Designing a minibinder against a LuxR family regulator

The site on this LuxR family transcriptional regulator from Mycobacteriales poses a mixed chemical problem. Its helices expose alanine, valine and leucine side chains, bordered by charged residues of both signs. A binder has to cover the nonpolar surface while giving the polar groups around it partners to replace the water they lose.

Target sequence: MLSPREVDVIRAWFHSDSKIMVAEQLHLSVGTVNTHLSRVRSKYAAVGRSATTKAALVARALQDGIVALEDL

Starting minibinder, 81 residues: SADDALLEFLIKLFFRVKRAARAGLPPEELAPEAAEDPDEDENDPAVNRVTVKTLLDILKKNAKKNPIYARLRRRVLRLVA

Here is the predicted structure of the unmutated complex.
């Protein structure tokens, strides 16, 4: 299950296409943004729903109802 | 799976259409992005060649398979309106 912070990170990343902008928006370092993304990918991999590309991660989040297409 | 691969491909196309719309260009005229970040989806020649019409046709053909395709089609239509 994704944490609220992990959801914030992936939503911002899907919208902006820039990790630098995500880091600025959320007041995080780019390194911390990458750590959150790594944790998200690990959680999906643990349940057999690997999300190694950005497009795959977007697909998983849409399928799970975590993000809406209207917000992308 | 094959259904997952199609959805992922269509999501790449959606983001390309979105970037092109922000730039005021047709997607086929958008310069290929340099993929400096390994987590960003990279240049895919199949994606770069696709027009909005082709994307909408694929989404329409697949709309009954999964509600995501119909929603994606509506989003693309709003982007290019």
């Amino acid at each position: 299950m994704l944490s609220p912070r992990e959801v914030d990170v992936i939503r911002a990343w899907f919208h902006s296409d820039s990790k630098i902008m995500v880091a600025e928006q959320l007041h995080l370092s780019v390194g911390t943004v990458n750590t959150h993304l790594s944790r998200v990918r690990s959680k999906y991999a643990a349940v057999g729903r690997s999300a190694t590309t950005k497009a795959a991660l977007v697909a998983r989040a849409l399928q799970d109802g975590i993000v809406a297409l209207e917000d992308l | 799976s094959a259904d997952d691969a199609l959805l992922e491909f269509l999501i790449k196309l959606f983001f390309r259409v979105k970037r092109a719309a922000r730039a005021g260009l047709p997607p086929e005229e958008l310069a290929p992005e340099a993929a400096e970040d390994p987590d960003e989806d990279e240049n895919d020649p199949a994606v770069n060649r696709v027009t909005v019409k082709t994307l909408l046709d694929i989404l329409k053909k697949n709309a009954k398979k999964n509600p995501i395709y119909a929603r994606l089609r509506r989003r693309v239509l709003r982007l290019v309106a």

Every structure and outcome here is computed, and none comes from a binding measurement.

At the start, binder helix 1 lays L7, I11 and F15 across target A55, V58 and A59. An acidic binder loop faces target K19, R41 and K54, and binder helix 4 meets the end of the target chain. Each variant is compared with the baseline, the best design so far, and swaps always refer to the binder.

Variant 1. With D4Q, the predicted association with the target improves. On helix 1, D4 only grazes target R60 and Q63, whereas the longer, neutral glutamine hydrogen-bonds to that Q63. This bond may outweigh the salt bridges lost between binder E8 and target R60 and between binder R22 and target D17. D4Q enters the baseline.

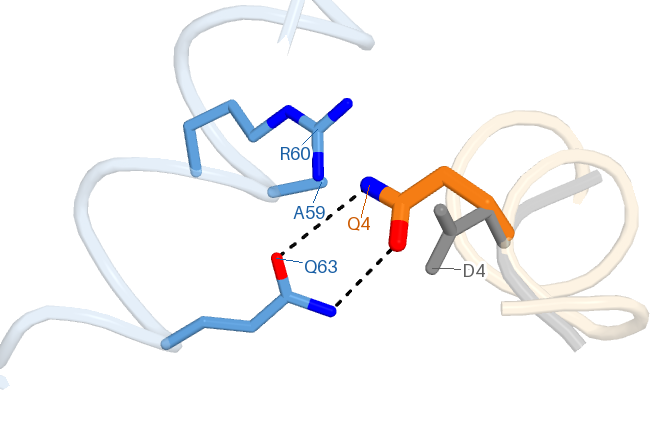
D4Q beside target A59, R60 and Q63, with the old side chain gray, the new one orange and target residues blue. Throughout, dashed lines are the polar contacts of just the one model drawn; some don't hold up in repeat predictions, and the text doesn't count them.

Variant 2. The predicted effect of D39E/D41E is that binding gets weaker. In the binder loop, D39 rests against target W13 and forms salt bridges with target K19 and R41, while D41 hydrogen-bonds to target T53 and the backbone of target A55. Neither glutamate holds a steady contact. Since charge is unchanged, the extra length probably fits poorly at one or both positions. The baseline stands.

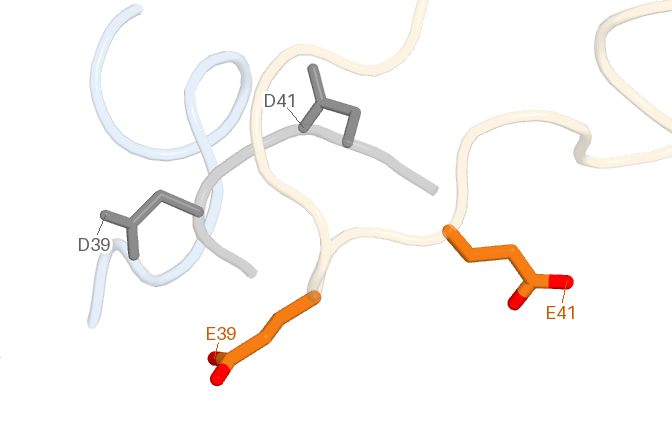
D39E/D41E, with the old binder laid onto the new pose and no target residue near enough to draw.

Variant 3. Following R71S, the modelled complex is about equally stable. Serine keeps this helix 4 position against target L69 but gives up the salt bridge to target E70. That bridge seems to add little, as is common for ion pairs exposed to water. The baseline retains R71.

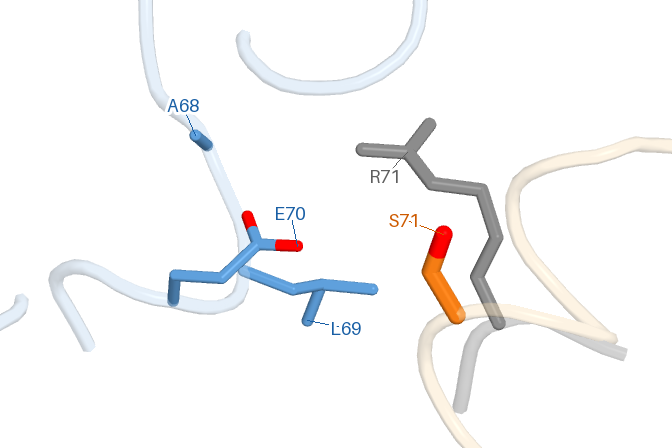
R71S beside target A68, L69 and E70.

Variant 4. Here F14T/L72E sharply lowers predicted binding. Binder F14, on helix 1, leans on target L72, a contact the smaller threonine loses. On helix 4, the new glutamate still touches target L69, but puts a charge where leucine met leucine. Binder I68 also shifts off target L62 and Q63. Either swap could spoil the nonpolar fit, and neither is kept.

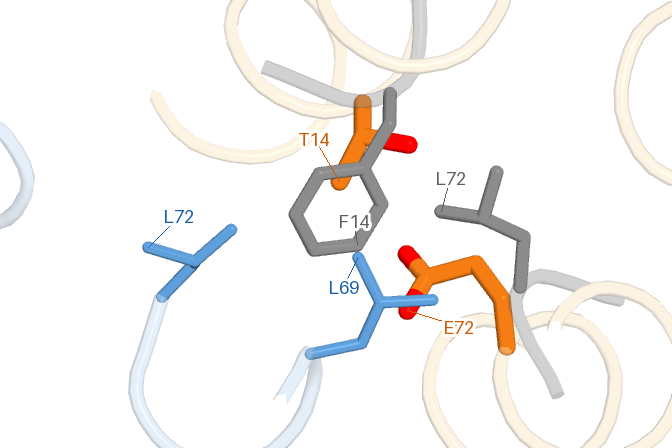
F14T/L72E beside target L69 and L72.

Variant 5. Q4I has a computed affinity similar to the baseline's. Isoleucine trades the hydrogen bond to target Q63 for packing against target A59 and R60, and binder E8 and K18 gain hydrogen bonds elsewhere. The gains and losses apparently balance, and Q4 stays.

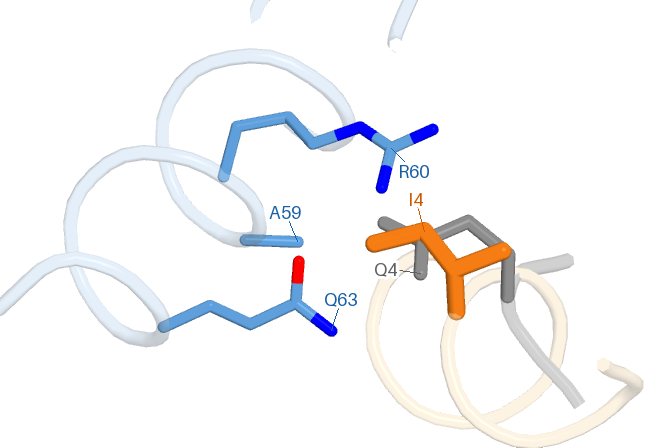
Q4I beside target A59, R60 and Q63.

Variant 6. With E8F, the modelled association deteriorates. On helix 1, E8 lies against target A55 and A56, while the ring lies against target A56 and A59. Binder Q4 switches to target R60, and both Q4 and L7 lose touch with target Q63. The bulky ring may disturb its neighbours more than it adds in packing, and it is dropped.

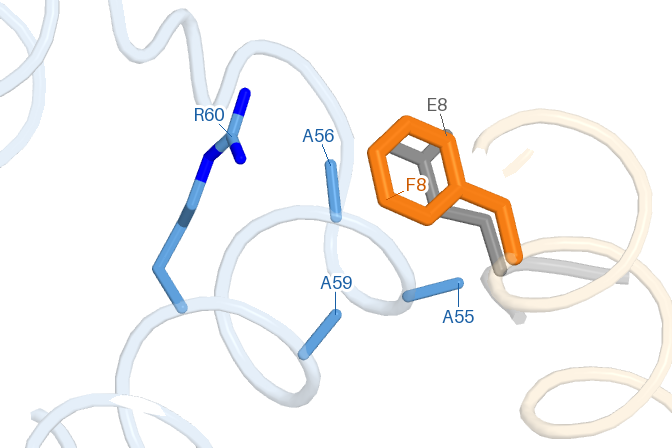
E8F beside target A55, A56, A59 and R60.

Variant 7. E8S/E40K is expected to weaken binding. Serine touches target A56 but no longer A55. In the loop, E40 hydrogen-bonds to target W13, whereas lysine finds no lasting partner, and binder D39 loses its bridge to target K19. A positive charge plausibly suits this basic patch poorly, though the effects of the swaps cannot be separated. Both are discarded.

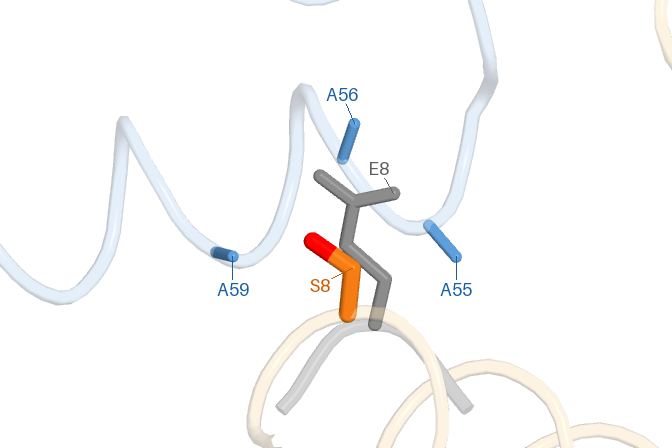
E8S beside target A55, A56 and A59.

Variant 8. Following Q4S, the predicted complex is less stable. Serine loses the hydrogen bond to target Q63 and only brushes target R60. Since glutamine and isoleucine fare better than aspartate and serine, position 4 seems to need enough reach or bulk to make a firm contact, polar or nonpolar. Q4 remains.

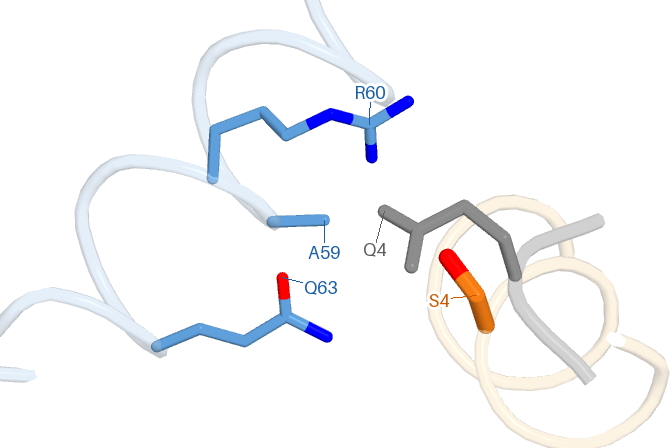
Q4S beside target A59, R60 and Q63.

Variant 9. Here K18R/D39S raises predicted binding. On helix 1, K18 bonds to the backbone of target L72. Arginine instead hydrogen-bonds to the backbone of target F14 and H15 and pairs with target D17, despite the like charge of target K54 nearby. Binder R19 and R22 also engage that aspartate. In the loop, serine gives up the bridges to target K19 and R41. Arginine's broad, hydrogen-donating tip may drive the gain, but it is not tested alone. Both swaps enter the baseline.

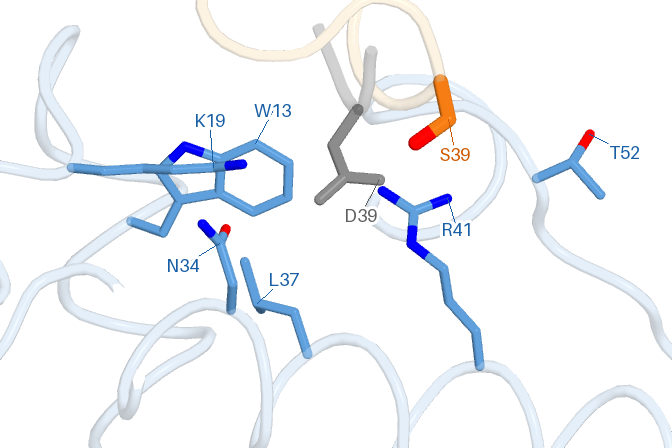
D39S with nearby target residues, including W13, K19, R41 and T52.

Variant 10. E8D has a lower computed affinity than the baseline. Aspartate keeps the contact with target A56 and adds a salt bridge to target R60, while binder I68 leaves target Q63. These contacts do not readily explain the decline, though aspartate's poorer tendency to form helices may contribute. E8 stays.

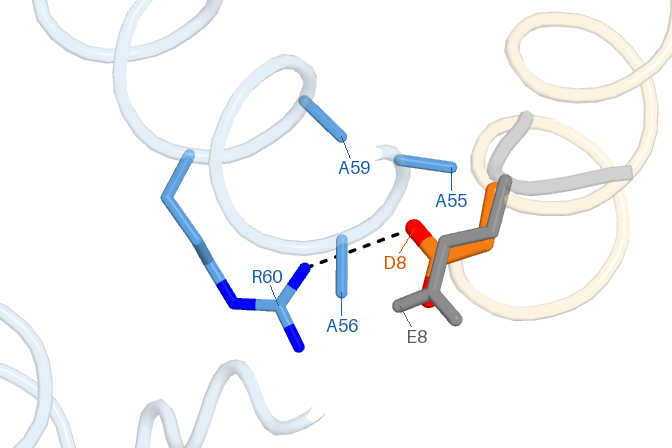
E8D beside target A55, A56, A59 and R60.

Variant 11. With R22M, the modelled association seems to hold. On helix 1, R22 bonds to the backbone of target H15 and pairs with target D17. Methionine does neither, and binder R18 and R19 also let go of that aspartate. The charge pairing at target D17 therefore looks dispensable. The baseline is unchanged.

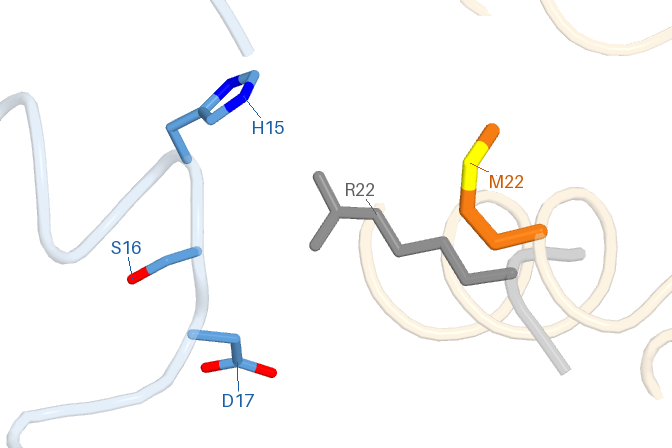
R22M beside target H15, S16 and D17.

Variant 12. The predicted effect of S39D/R75K is that binding gets neither stronger nor weaker. Restoring the loop aspartate recovers the bridges to target K19 and R41, although binder E40 loses its own bridge to the latter. On helix 4, lysine rests against target L72, where arginine bonded to the backbone. The tie hints that serine was not the main source of the gain in variant 9. Neither swap is adopted.

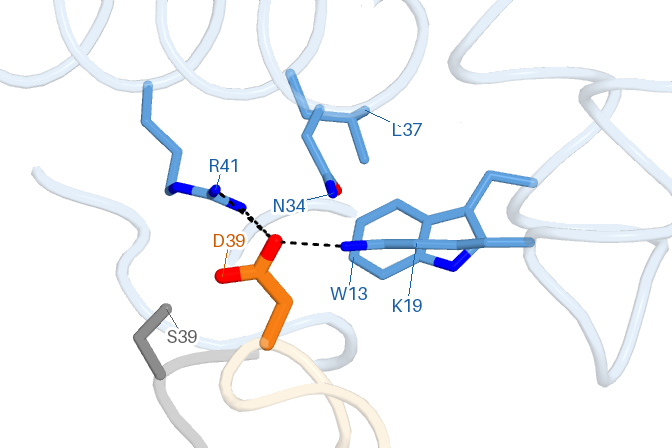
S39D with nearby target residues, including W13, K19 and R41.

Variant 13. Following F14N/E42A, the computed complex is far less stable. Asparagine loses the ring's contact with target L72, and alanine in the loop loses the glutamate's contact with target T53. As in variant 4, a large loss accompanies a small polar replacement for binder F14. This suggests that the ring matters, although each case includes another swap. The baseline stands.

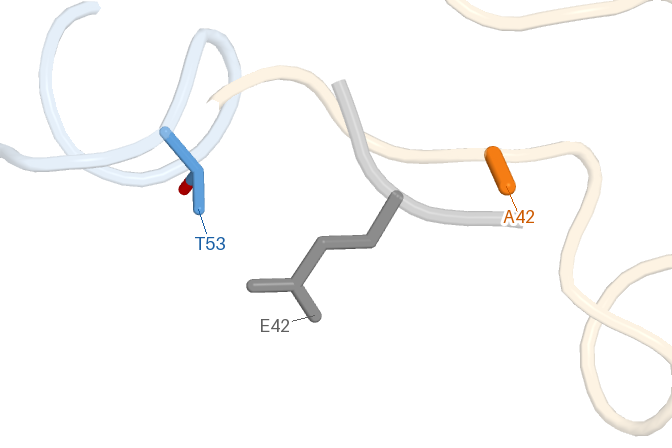
E42A beside target T53.

Variant 14. Here A34G/R71A keeps predicted binding steady. Loop position 34 has no persistent target contact before or after. Alanine at 71, like serine earlier, still touches target L69 without bridging to target E70, which again suggests that this bridge is optional. The swaps are not carried forward.

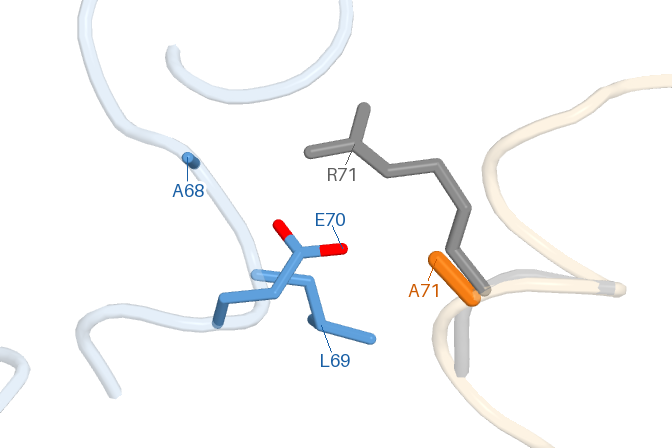
R71A beside target A68, L69 and E70.

Variant 15. E42I/R75K has a higher computed affinity than the baseline. Isoleucine loses the loop's contact at position 42 with target T53, while lysine keeps arginine's bond to the backbone of target L72 and also nestles against that residue. Binder F15 gains contact with target K54, and binder S39 with target T52. Because R75K also appeared in a tie, E42I may help indirectly by reshaping the loop, but neither swap is isolated. Both enter the baseline.

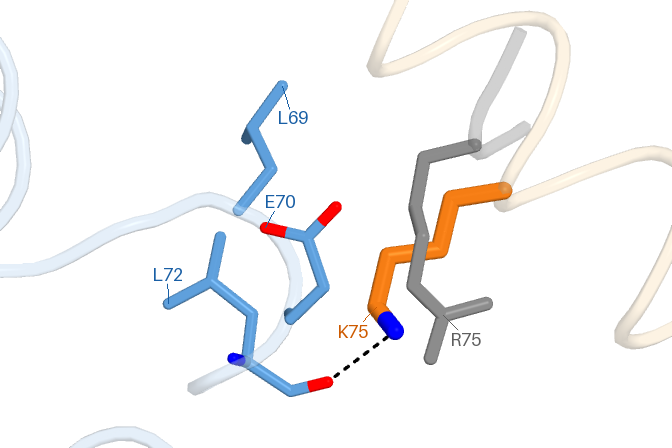
R75K beside target L69, E70 and L72.

Variant 16. With E8D/R18E, the predicted association deteriorates greatly. D8 again bridges to target R60. Glutamate at 18 loses arginine's bonds to the backbone of target F14, H15 and S16 and its pairing with target D17, and binder F14 and F15 lose contacts too. A carboxylate cannot donate those hydrogen bonds and would repel the aspartate, which probably compounds the cost of E8D seen earlier. Both swaps are rejected.

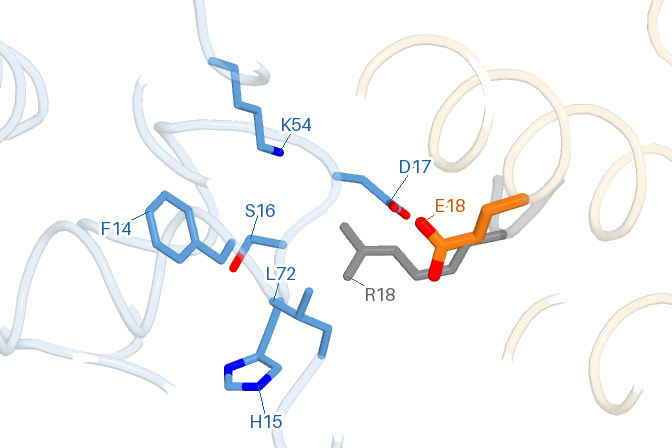
R18E beside target F14, H15, S16, D17, K54 and L72.

Variant 17. The predicted effect of E8L is that binding gets much weaker. Leucine touches target A56, just as glutamate does. Farther away, binder F15 leaves target K54, binder R18 loses its bond to the backbone of target S16, and the loop contacts rearrange. The local contacts do not explain so large a loss, nor does helix preference, since leucine favors helices. E8 is retained.

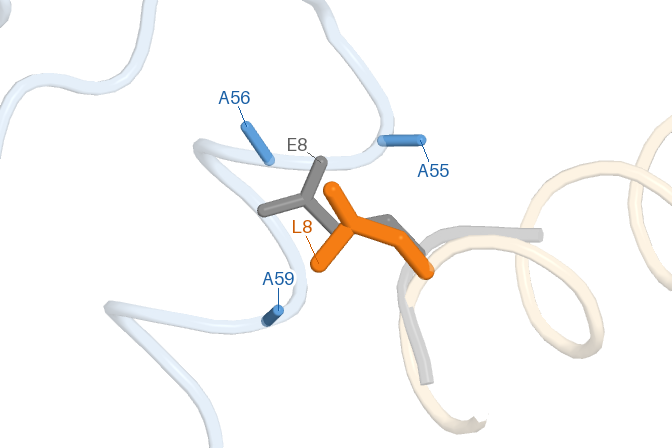
E8L beside target A55, A56 and A59.

The best design overall is variant 15, which carries D4Q/K18R/D39S/E42I/R75K. It is predicted to bind far better than the starting design, and its interface is modelled with confidence.

Final sequence: SADQALLEFLIKLFFRVRRAARAGLPPEELAPEAAEDPSEDINDPAVNRVTVKTLLDILKKNAKKNPIYARLRRKVLRLVA

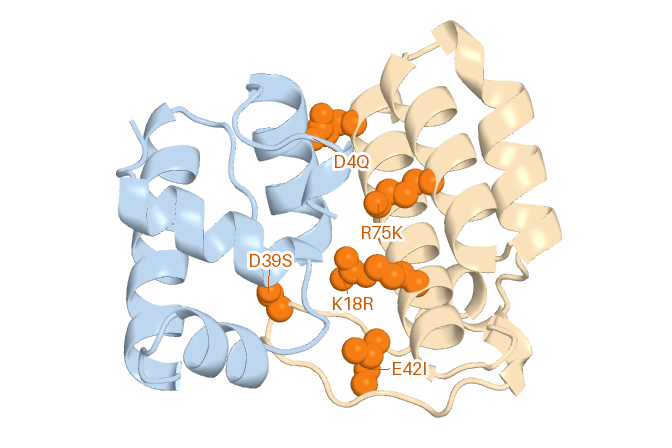
The final complex, with the target pale blue, the binder pale orange and side chains that differ from the start as orange spheres.

The predictions favor a binder with a nonpolar core: L7, I11 and F15 over target A55, V58 and A59, binder F14 against target L72, and binder L72 against target L69. The case for L7, I11 and F15 rests on contacts alone. Around this core, the predictions favor glutamine or isoleucine at binder position 4, glutamate at 8, and arginine at 18, which reaches the target backbone from F14 to S16. Lysine at 75 is favored together with isoleucine at 42. In the binder loop, E36 and D37 end up facing target K19, while S39 and E40 bond to the backbone of target T52 and K54.

The salt bridges from binder positions 22 and 71 appear optional. The predictions argue against serine at 4 and against aspartate, leucine or phenylalanine at 8. On the less direct evidence of paired swaps, they also disfavor small polar residues at 14, a negative charge at 18 or 72, lysine at 40, and lengthening the loop aspartates at 39 and 41 together.